A glutamate in a loop of urease subunit beta is the landmark of this site, with an aspartate close by and a run of small strand residues alongside. The binder facing it is a nanobody. All structures and outcomes here are computed predictions, and none has been tested in the laboratory.

The target sequence is: MSSGFNAYITQPGEIVMNEGRATVTVSVANTGDRAIQVGSHYHFFEANAALEFDREAAYGRHLAIPSGLAIRFEPGDTREVELVDFGGARVLYGFSNLVDGPLDDEEIREQAMRRLEDFLKNSNSEDNVAQQRITPHEE

The starting nanobody is: QVQLVESGGGLVRTGGSLRLSCAASGSISSSNVYKWYRQAPGLQREWIATIFFTGKVFYASSVEGRFTGSRENEETVYLYLNNLEPEDTAVYYCEVIVFSGNASYWGQGTQVTVSS

Folding the sequences together gives this model.
Amino acid sequence: MSSGFNAYITQPGEIVMNEGRATVTVSVANTGDRAIQVGSHYHFFEANAALEFDREAAYGRHLAIPSGLAIRFEPGDTREVELVDFGGARVLYGFSNLVDGPLDDEEIREQAMRRLEDFLKNSNSEDNVAQQRITPHEE
Amino acid sequence: QVQLVESGGGLVRTGGSLRLSCAASGSISSSNVYKWYRQAPGLQREWIATIFFTGKVFYASSVEGRFTGSRENEETVYLYLNNLEPEDTAVYYCEVIVFSGNASYWGQGTQVTVSS
Repeated sequence: MSSGFNAYITQPGEIVMNEGRATVTVSVANTGDRAIQVGSHYHFFEANAALEFDREAAYGRHLAIPSGLAIRFEPGDTREVELVDFGGARVLYGFSNLVDGPLDDEEIREQAMRRLEDFLKNSNSEDNVAQQRITPHEE
Repeated sequence: QVQLVESGGGLVRTGGSLRLSCAASGSISSSNVYKWYRQAPGLQREWIATIFFTGKVFYASSVEGRFTGSRENEETVYLYLNNLEPEDTAVYYCEVIVFSGNASYWGQGTQVTVSS
């Protein structure tokens, strides 16, 4: 039970108001060499940096799939997915820690976009922590 | 508005080689992926290669080992067609997906004809 839930679903056969539930379609590519799985309730904006997609369009959204399911992105895969706005109180903490606050706060969103830049840059750098690169056993 | 133009098609004998080019007119975001397809008369369009902005390339099994994709920059990619067979005869199309805004652009295609 979320604190932001609308208590009035007034008529059978009518859909819950979906202003915050409109879907957006984004193309997603896995540019990495390992499969990546993203669950239904993960904040898609913060998904693994090896996934390439319109991150701005993904802000405040998660996969529009049944709760508890996931989509697996294979290396080299490019596919379309539908995203839907988070409901409820719209306050997120955790994931990749790009937001940690109210989604709809303009300053939080601007901070998240700046953190996103670092997030994507650091994932492309193999030396973000003391350069712990291990030489492969063989080429 | 972005326009893609494929070029480099032509008539070649079995065993021959061609280089196809796909060039975007205008500036596009570096966050993109190019895909090559081909379509023979009366058949469905077939995906053959995907070229990521990182330069990594994935191939359909039907062309693996014979075709090579490469990326010059955000606006230009190539497809090298080697050891061509009559079955490779098709119109070759280029698509670019620009992830920002989820936009897709297609070229008009370039004809490749492989004679026996």

Residues are numbered sequentially along each chain, not by an antibody scheme. At the start, the binder's S31 in CDR1, F53 in CDR2 and F99 in CDR3 converge on that glutamate, target E52. Each design edits the best binder so far, called the parent, and edited positions always belong to the binder.

The first design changes F to L at position 58, in CDR2, where the phenylalanine rests against target P75 and G76. It is a far poorer predicted binder than the parent, and it cannot be placed reliably on the target. A proline and a glycine offer a shallow surface that suits a flat aromatic ring, and branched leucine probably covers it less well.

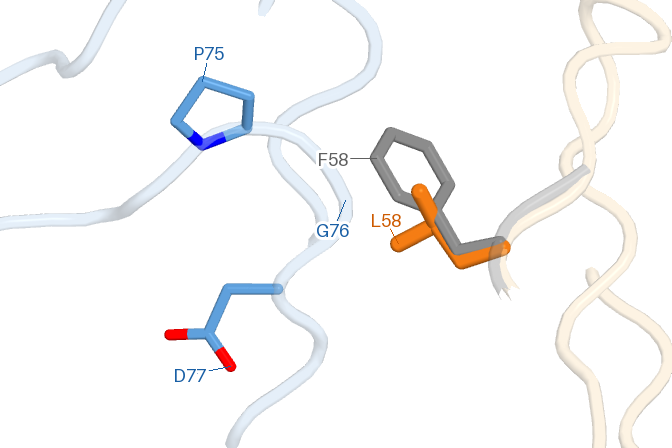
F to L at position 58 is overlaid on the parent's pose near target P75, G76 and D77, with the old side chain gray, the new one orange and the target blue. Throughout, dashed lines are the polar contacts of just the one model drawn; the text goes by what most predictions agree on, which may be fewer bonds.

The next design makes two CDR3 edits, F to G at position 99 and N to L at position 102. F99 lies across target S27, A29, E52 and F53. N102 hydrogen bonds to the backbone of target T25 and S27 and to the S27 side chain, while touching V26. The result is a much poorer predicted binder with no dependable pose. Glycine gives up the whole ring and leucine's side chain cannot hydrogen bond, so either edit could be responsible.

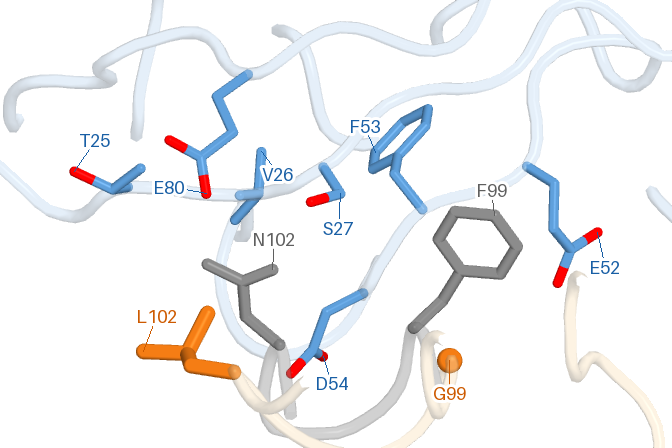
F to G at position 99 and N to L at position 102 are overlaid on the parent's pose near target T25 to S27 and E52 to D54.

Another pair is F to Y at position 53 and F to L at position 99. The binder's F53 touches target T31 and E52, and F99 spans the strand and the glutamate's loop. This design is a far poorer predicted binder, and its placement is uncertain. Both edits look conservative, but the added hydroxyl may fit badly, or leucine may fail to fill the ring's space. The two effects cannot be separated here.

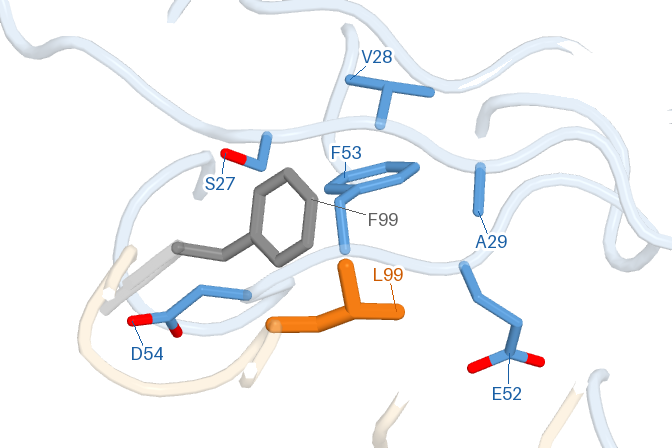
F to L at position 99 is shown with target S27 to A29 and E52 to D54.

F to W at position 53 comes next, with N to D at position 102, altering the ring beside target T31 and E52 and the amide bonded to T25 and S27. The pair gives a much poorer predicted binder, with no trustworthy contacts to inspect. Aspartate has nearly the shape of asparagine, but its side chain cannot donate a hydrogen bond, and it brings negative charge to an acidic site. That may be the cause, though tryptophan's bulk could also matter.

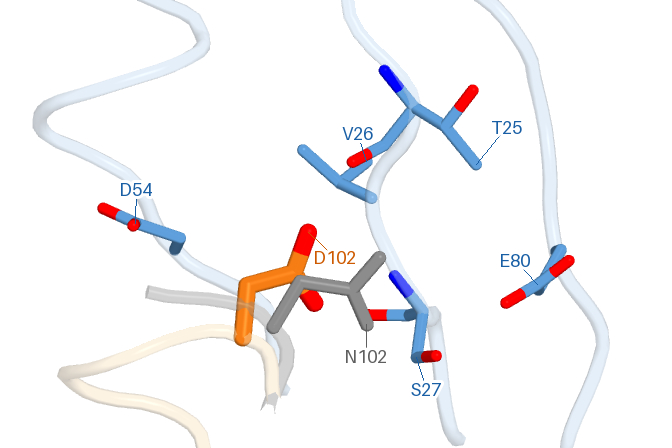
N to D at position 102 is overlaid on the parent's pose near target T25, V26, S27, D54 and E80.

The following design changes F to H at position 52, a CDR2 residue that sits against target A29, T31 and G76. It is a far poorer predicted binder and finds no convincing pose. Histidine keeps a flat ring but is smaller and more polar, which suggests that this patch needs hydrophobic coverage as well as a ring shape.

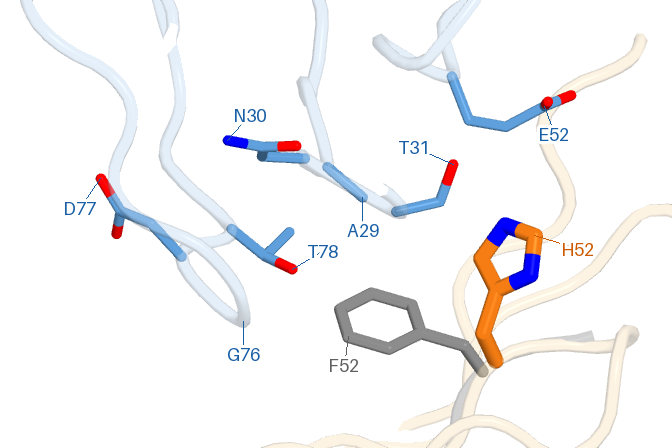
F to H at position 52 is shown with target A29 to T31, E52 and G76 to T78.

Still working from the starting sequence, a design combines F to R at position 53 with S to Y at position 100. F53 leans on target T31 and E52, while S100, in CDR3, only grazes D54. This is a better predicted binder, and it becomes the parent with both edits. The nanobody shifts on the target, R53 forms a salt bridge with E52, and Y100 lies against D54. Pairing the glutamate with a positive charge is chemically sensible, as is adding contact surface, but this comparison alone cannot divide the credit.

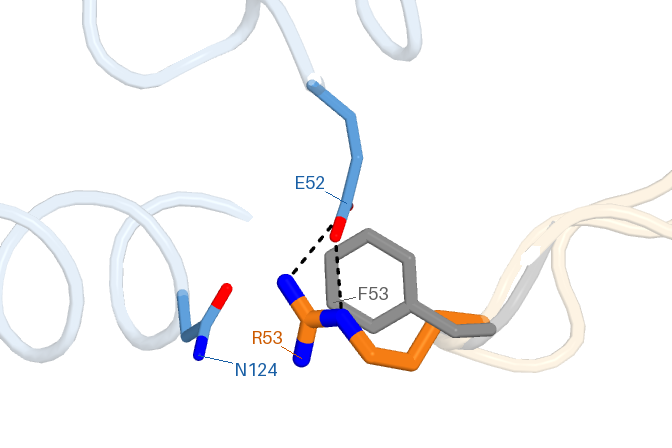
F to R at position 53 is shown near target E52 and N124, with the old binder overlaid on the new pose.

On this parent, the edits are F to I at position 58 and N to F at position 102. They replace the ring on target P75 and G76 and the amide that bonds to T25 and S27. A far poorer predicted binder results, without a reliable pose. Isoleucine may share leucine's difficulty at position 58, while phenylalanine puts a large nonpolar group where the target strand offers hydrogen bonds.

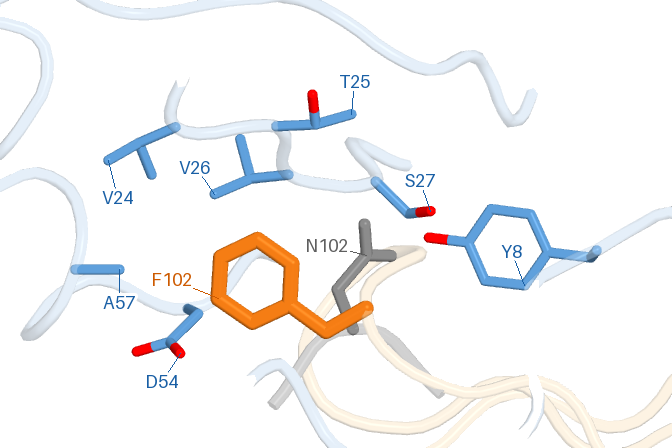
N to F at position 102 is overlaid on the parent's pose near target Y8, V24 to S27, D54 and A57.

The next design takes Y to D at position 100 and Y to M at position 105, both in CDR3. Y100 rests on target D54, and Y105 has no consistent contact with the target. The design is a much poorer predicted binder. Its pose moves, and D100 sits close to the like charge of D54, while M105 makes no lasting contact. Repulsion is the likeliest explanation, although an indirect effect from position 105 remains possible.

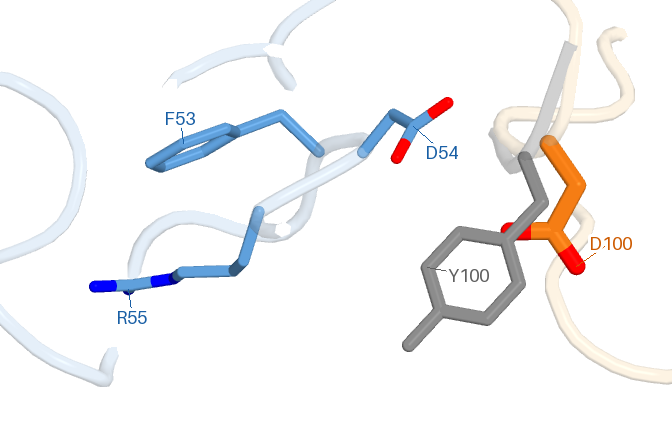
Y to D at position 100 is shown with target F53, D54 and R55.

A single edit, N to S at position 102, shortens the side chain that meets target T25, V26 and S27. It yields a poorer predicted binder. In a shifted pose, serine still touches V26 and bonds to the S27 backbone, but the bonds to the T25 backbone and S27 side chain are gone. Polarity alone seems insufficient: an amide has separate donor and acceptor groups, with a reach that a short hydroxyl lacks.

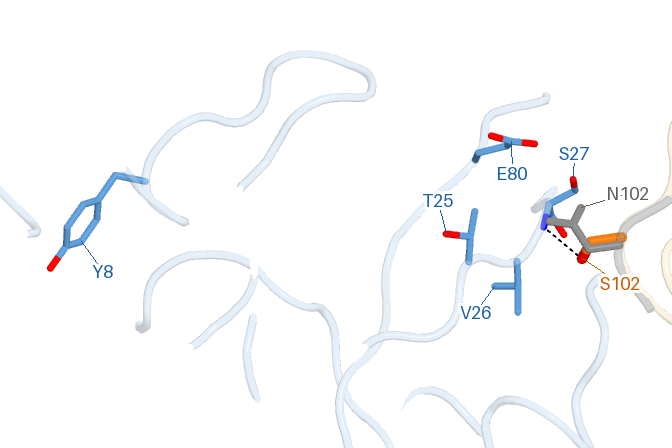
N to S at position 102 is shown with target Y8, T25, V26, S27 and E80.

Next door, the edit is G to K at position 101, where the glycine hydrogen bonds through its backbone to target D54. This design is a far poorer predicted binder, and its position on the target is unresolved. Lysine near an aspartate might seem attractive, but glycine fits tight spaces and allows unusual backbone angles. A side chain here probably crowds the interface or distorts CDR3.

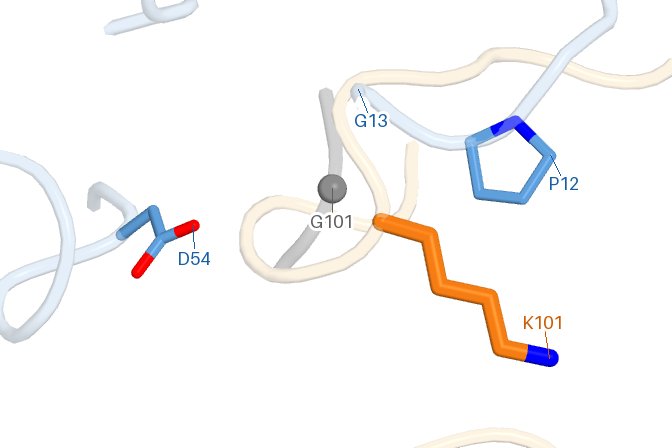
G to K at position 101 is overlaid on the parent's pose near target P12, G13 and D54.

Y to S at position 100 removes the ring lying on target D54 and restores the starting residue. The design is about as good a predicted binder as the parent, which stays in place with Y100. Serine makes only a glancing contact with D54, so the tyrosine's packing appears to add little. Because this design differs from the start only by R53, it points to the arginine as the main source of the earlier gain. Undoing half of a double edit is a useful way to learn which half matters.

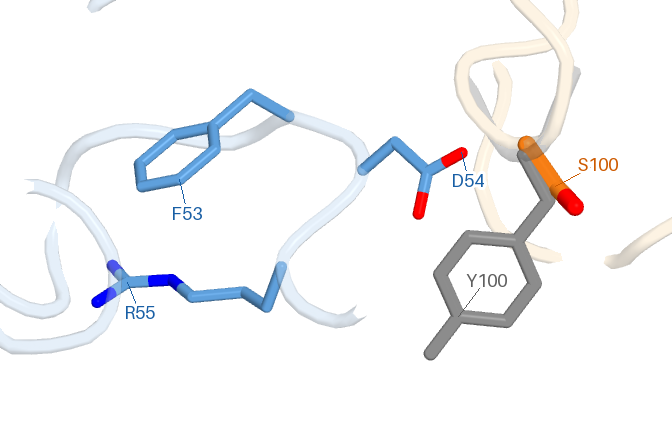
Y to S at position 100 is shown with target F53, D54 and R55.

Another design pairs N to M at position 102 with S to L at position 104. N102 holds the target strand at T25 to S27, whereas S104 has no regular partner on the target. It is a much poorer predicted binder that cannot be positioned with confidence. Losing the amide's hydrogen bonds would fit the other replacements at position 102, though the leucine may contribute.

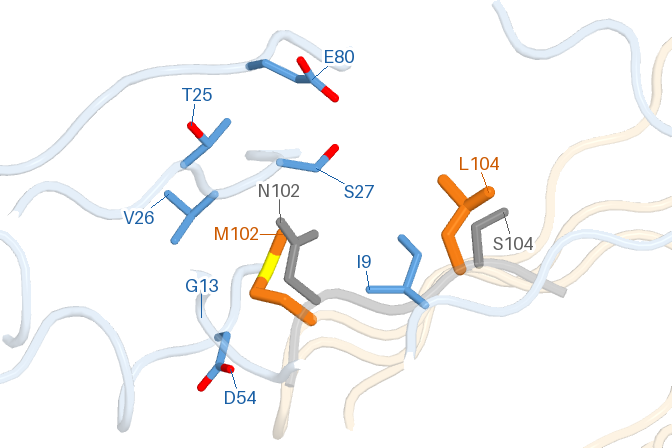
N to M at position 102 and S to L at position 104 are shown with target I9, G13, T25 to S27, D54 and E80.

In CDR1, V to A at position 33 trims a residue that makes no sustained contact with the target. The outcome is a better predicted binder, and A33 joins R53 and Y100 in the new parent. Alanine has no steady contact either, so the contacts do not explain the gain. One possibility is that a smaller side chain lets neighboring loops settle more favorably.

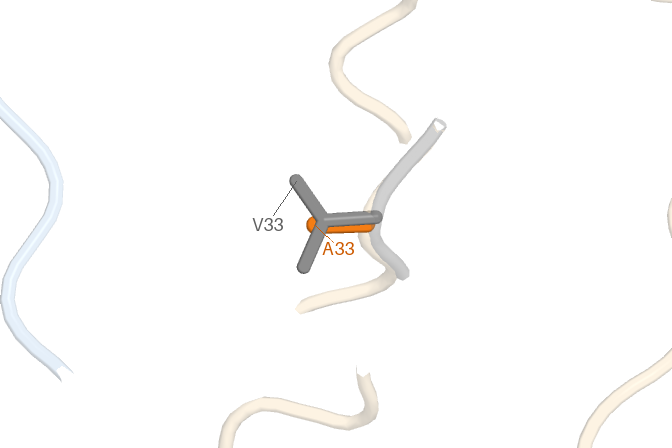
V to A at position 33 is shown, with no target residue near enough to be drawn.

Also in CDR1, S to R at position 31 replaces a serine that hydrogen bonds to target E52. This is a poorer predicted binder, and the parent keeps its serine. R31 does form a salt bridge with E52, but the parent already pairs that glutamate with R53. A second arginine may add more crowding and repulsion between positive charges than the bridge repays.

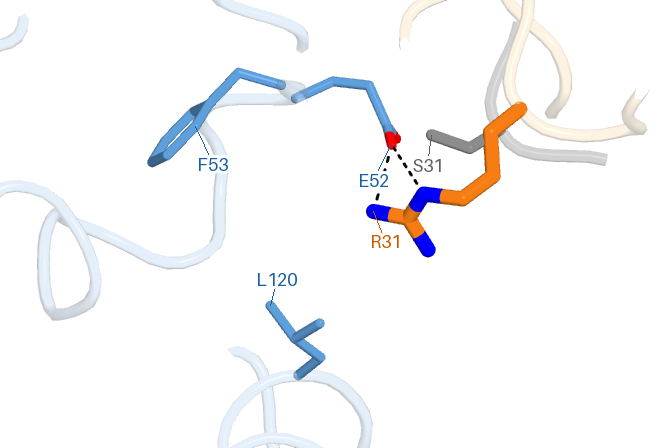
S to R at position 31 is shown with target E52, F53 and L120.

I to V at position 97 shortens a CDR3 side chain that, in the parent, presses against target T78. The design is a poorer predicted binder and is set aside. Valine loses that contact and merely brushes target S27. Elsewhere, binder K35 gains a hydrogen bond to target T78, and binder Y100 gains one to target E56. These apparently do not make up for the lost packing, perhaps because surface hydrogen bonds compete with water.

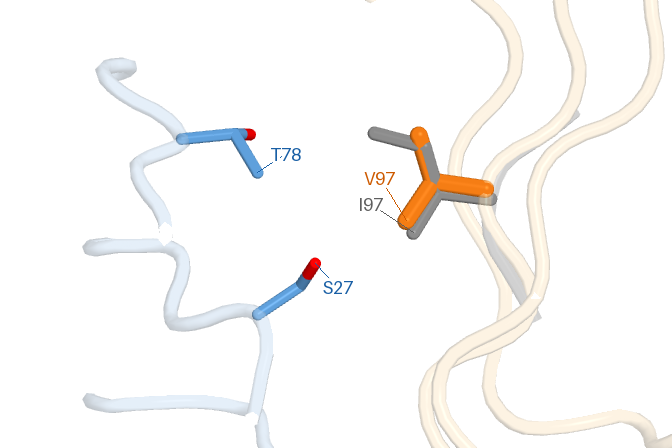
I to V at position 97 is shown with target S27 and T78.

The best design overall carries V to A at position 33, F to R at position 53 and S to Y at position 100. It is a far better predicted binder than the starting nanobody, with an interface modelled at moderate confidence.

Its sequence is: QVQLVESGGGLVRTGGSLRLSCAASGSISSSNAYKWYRQAPGLQREWIATIFRTGKVFYASSVEGRFTGSRENEETVYLYLNNLEPEDTAVYYCEVIVFYGNASYWGQGTQVTVSS

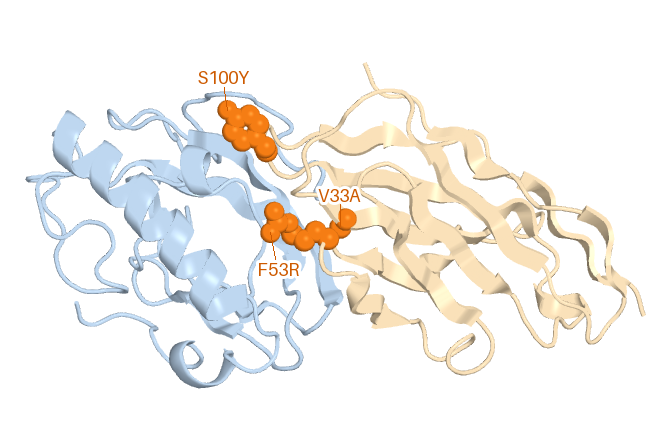
The whole final complex is shown with the target pale blue, the binder pale orange and the side chains that differ from the start as orange spheres.

For this target, the predictions favor hydrophobic coverage of a surface made largely of small residues. Binder F52 covers target A29, T31 and G76, F58 covers P75 and G76, and I97 reaches T78, and a smaller or more polar replacement costs predicted binding in each case tried. F99, spanning target S27, A29, E52 and F53, also looks worth keeping, though it is only ever edited alongside another position. Along the strand from target T25 to S27, they favor the amide of N102, with glycine at position 101 offering its backbone to D54.

At the acidic loops, the predictions favor selectively placed positive charge: arginine at position 53 for target E52, with serine beside it at position 31. In the final model, the unedited binder K56 also forms a salt bridge with target D33 and bonds to the T31 backbone. Position 100 accepts tyrosine or serine, and position 33 prefers alanine to valine for reasons the contacts do not show. The predictions argue against a second arginine at position 31, lysine in place of G101, any tested replacement of N102 and, probably, a negative charge next to target D54.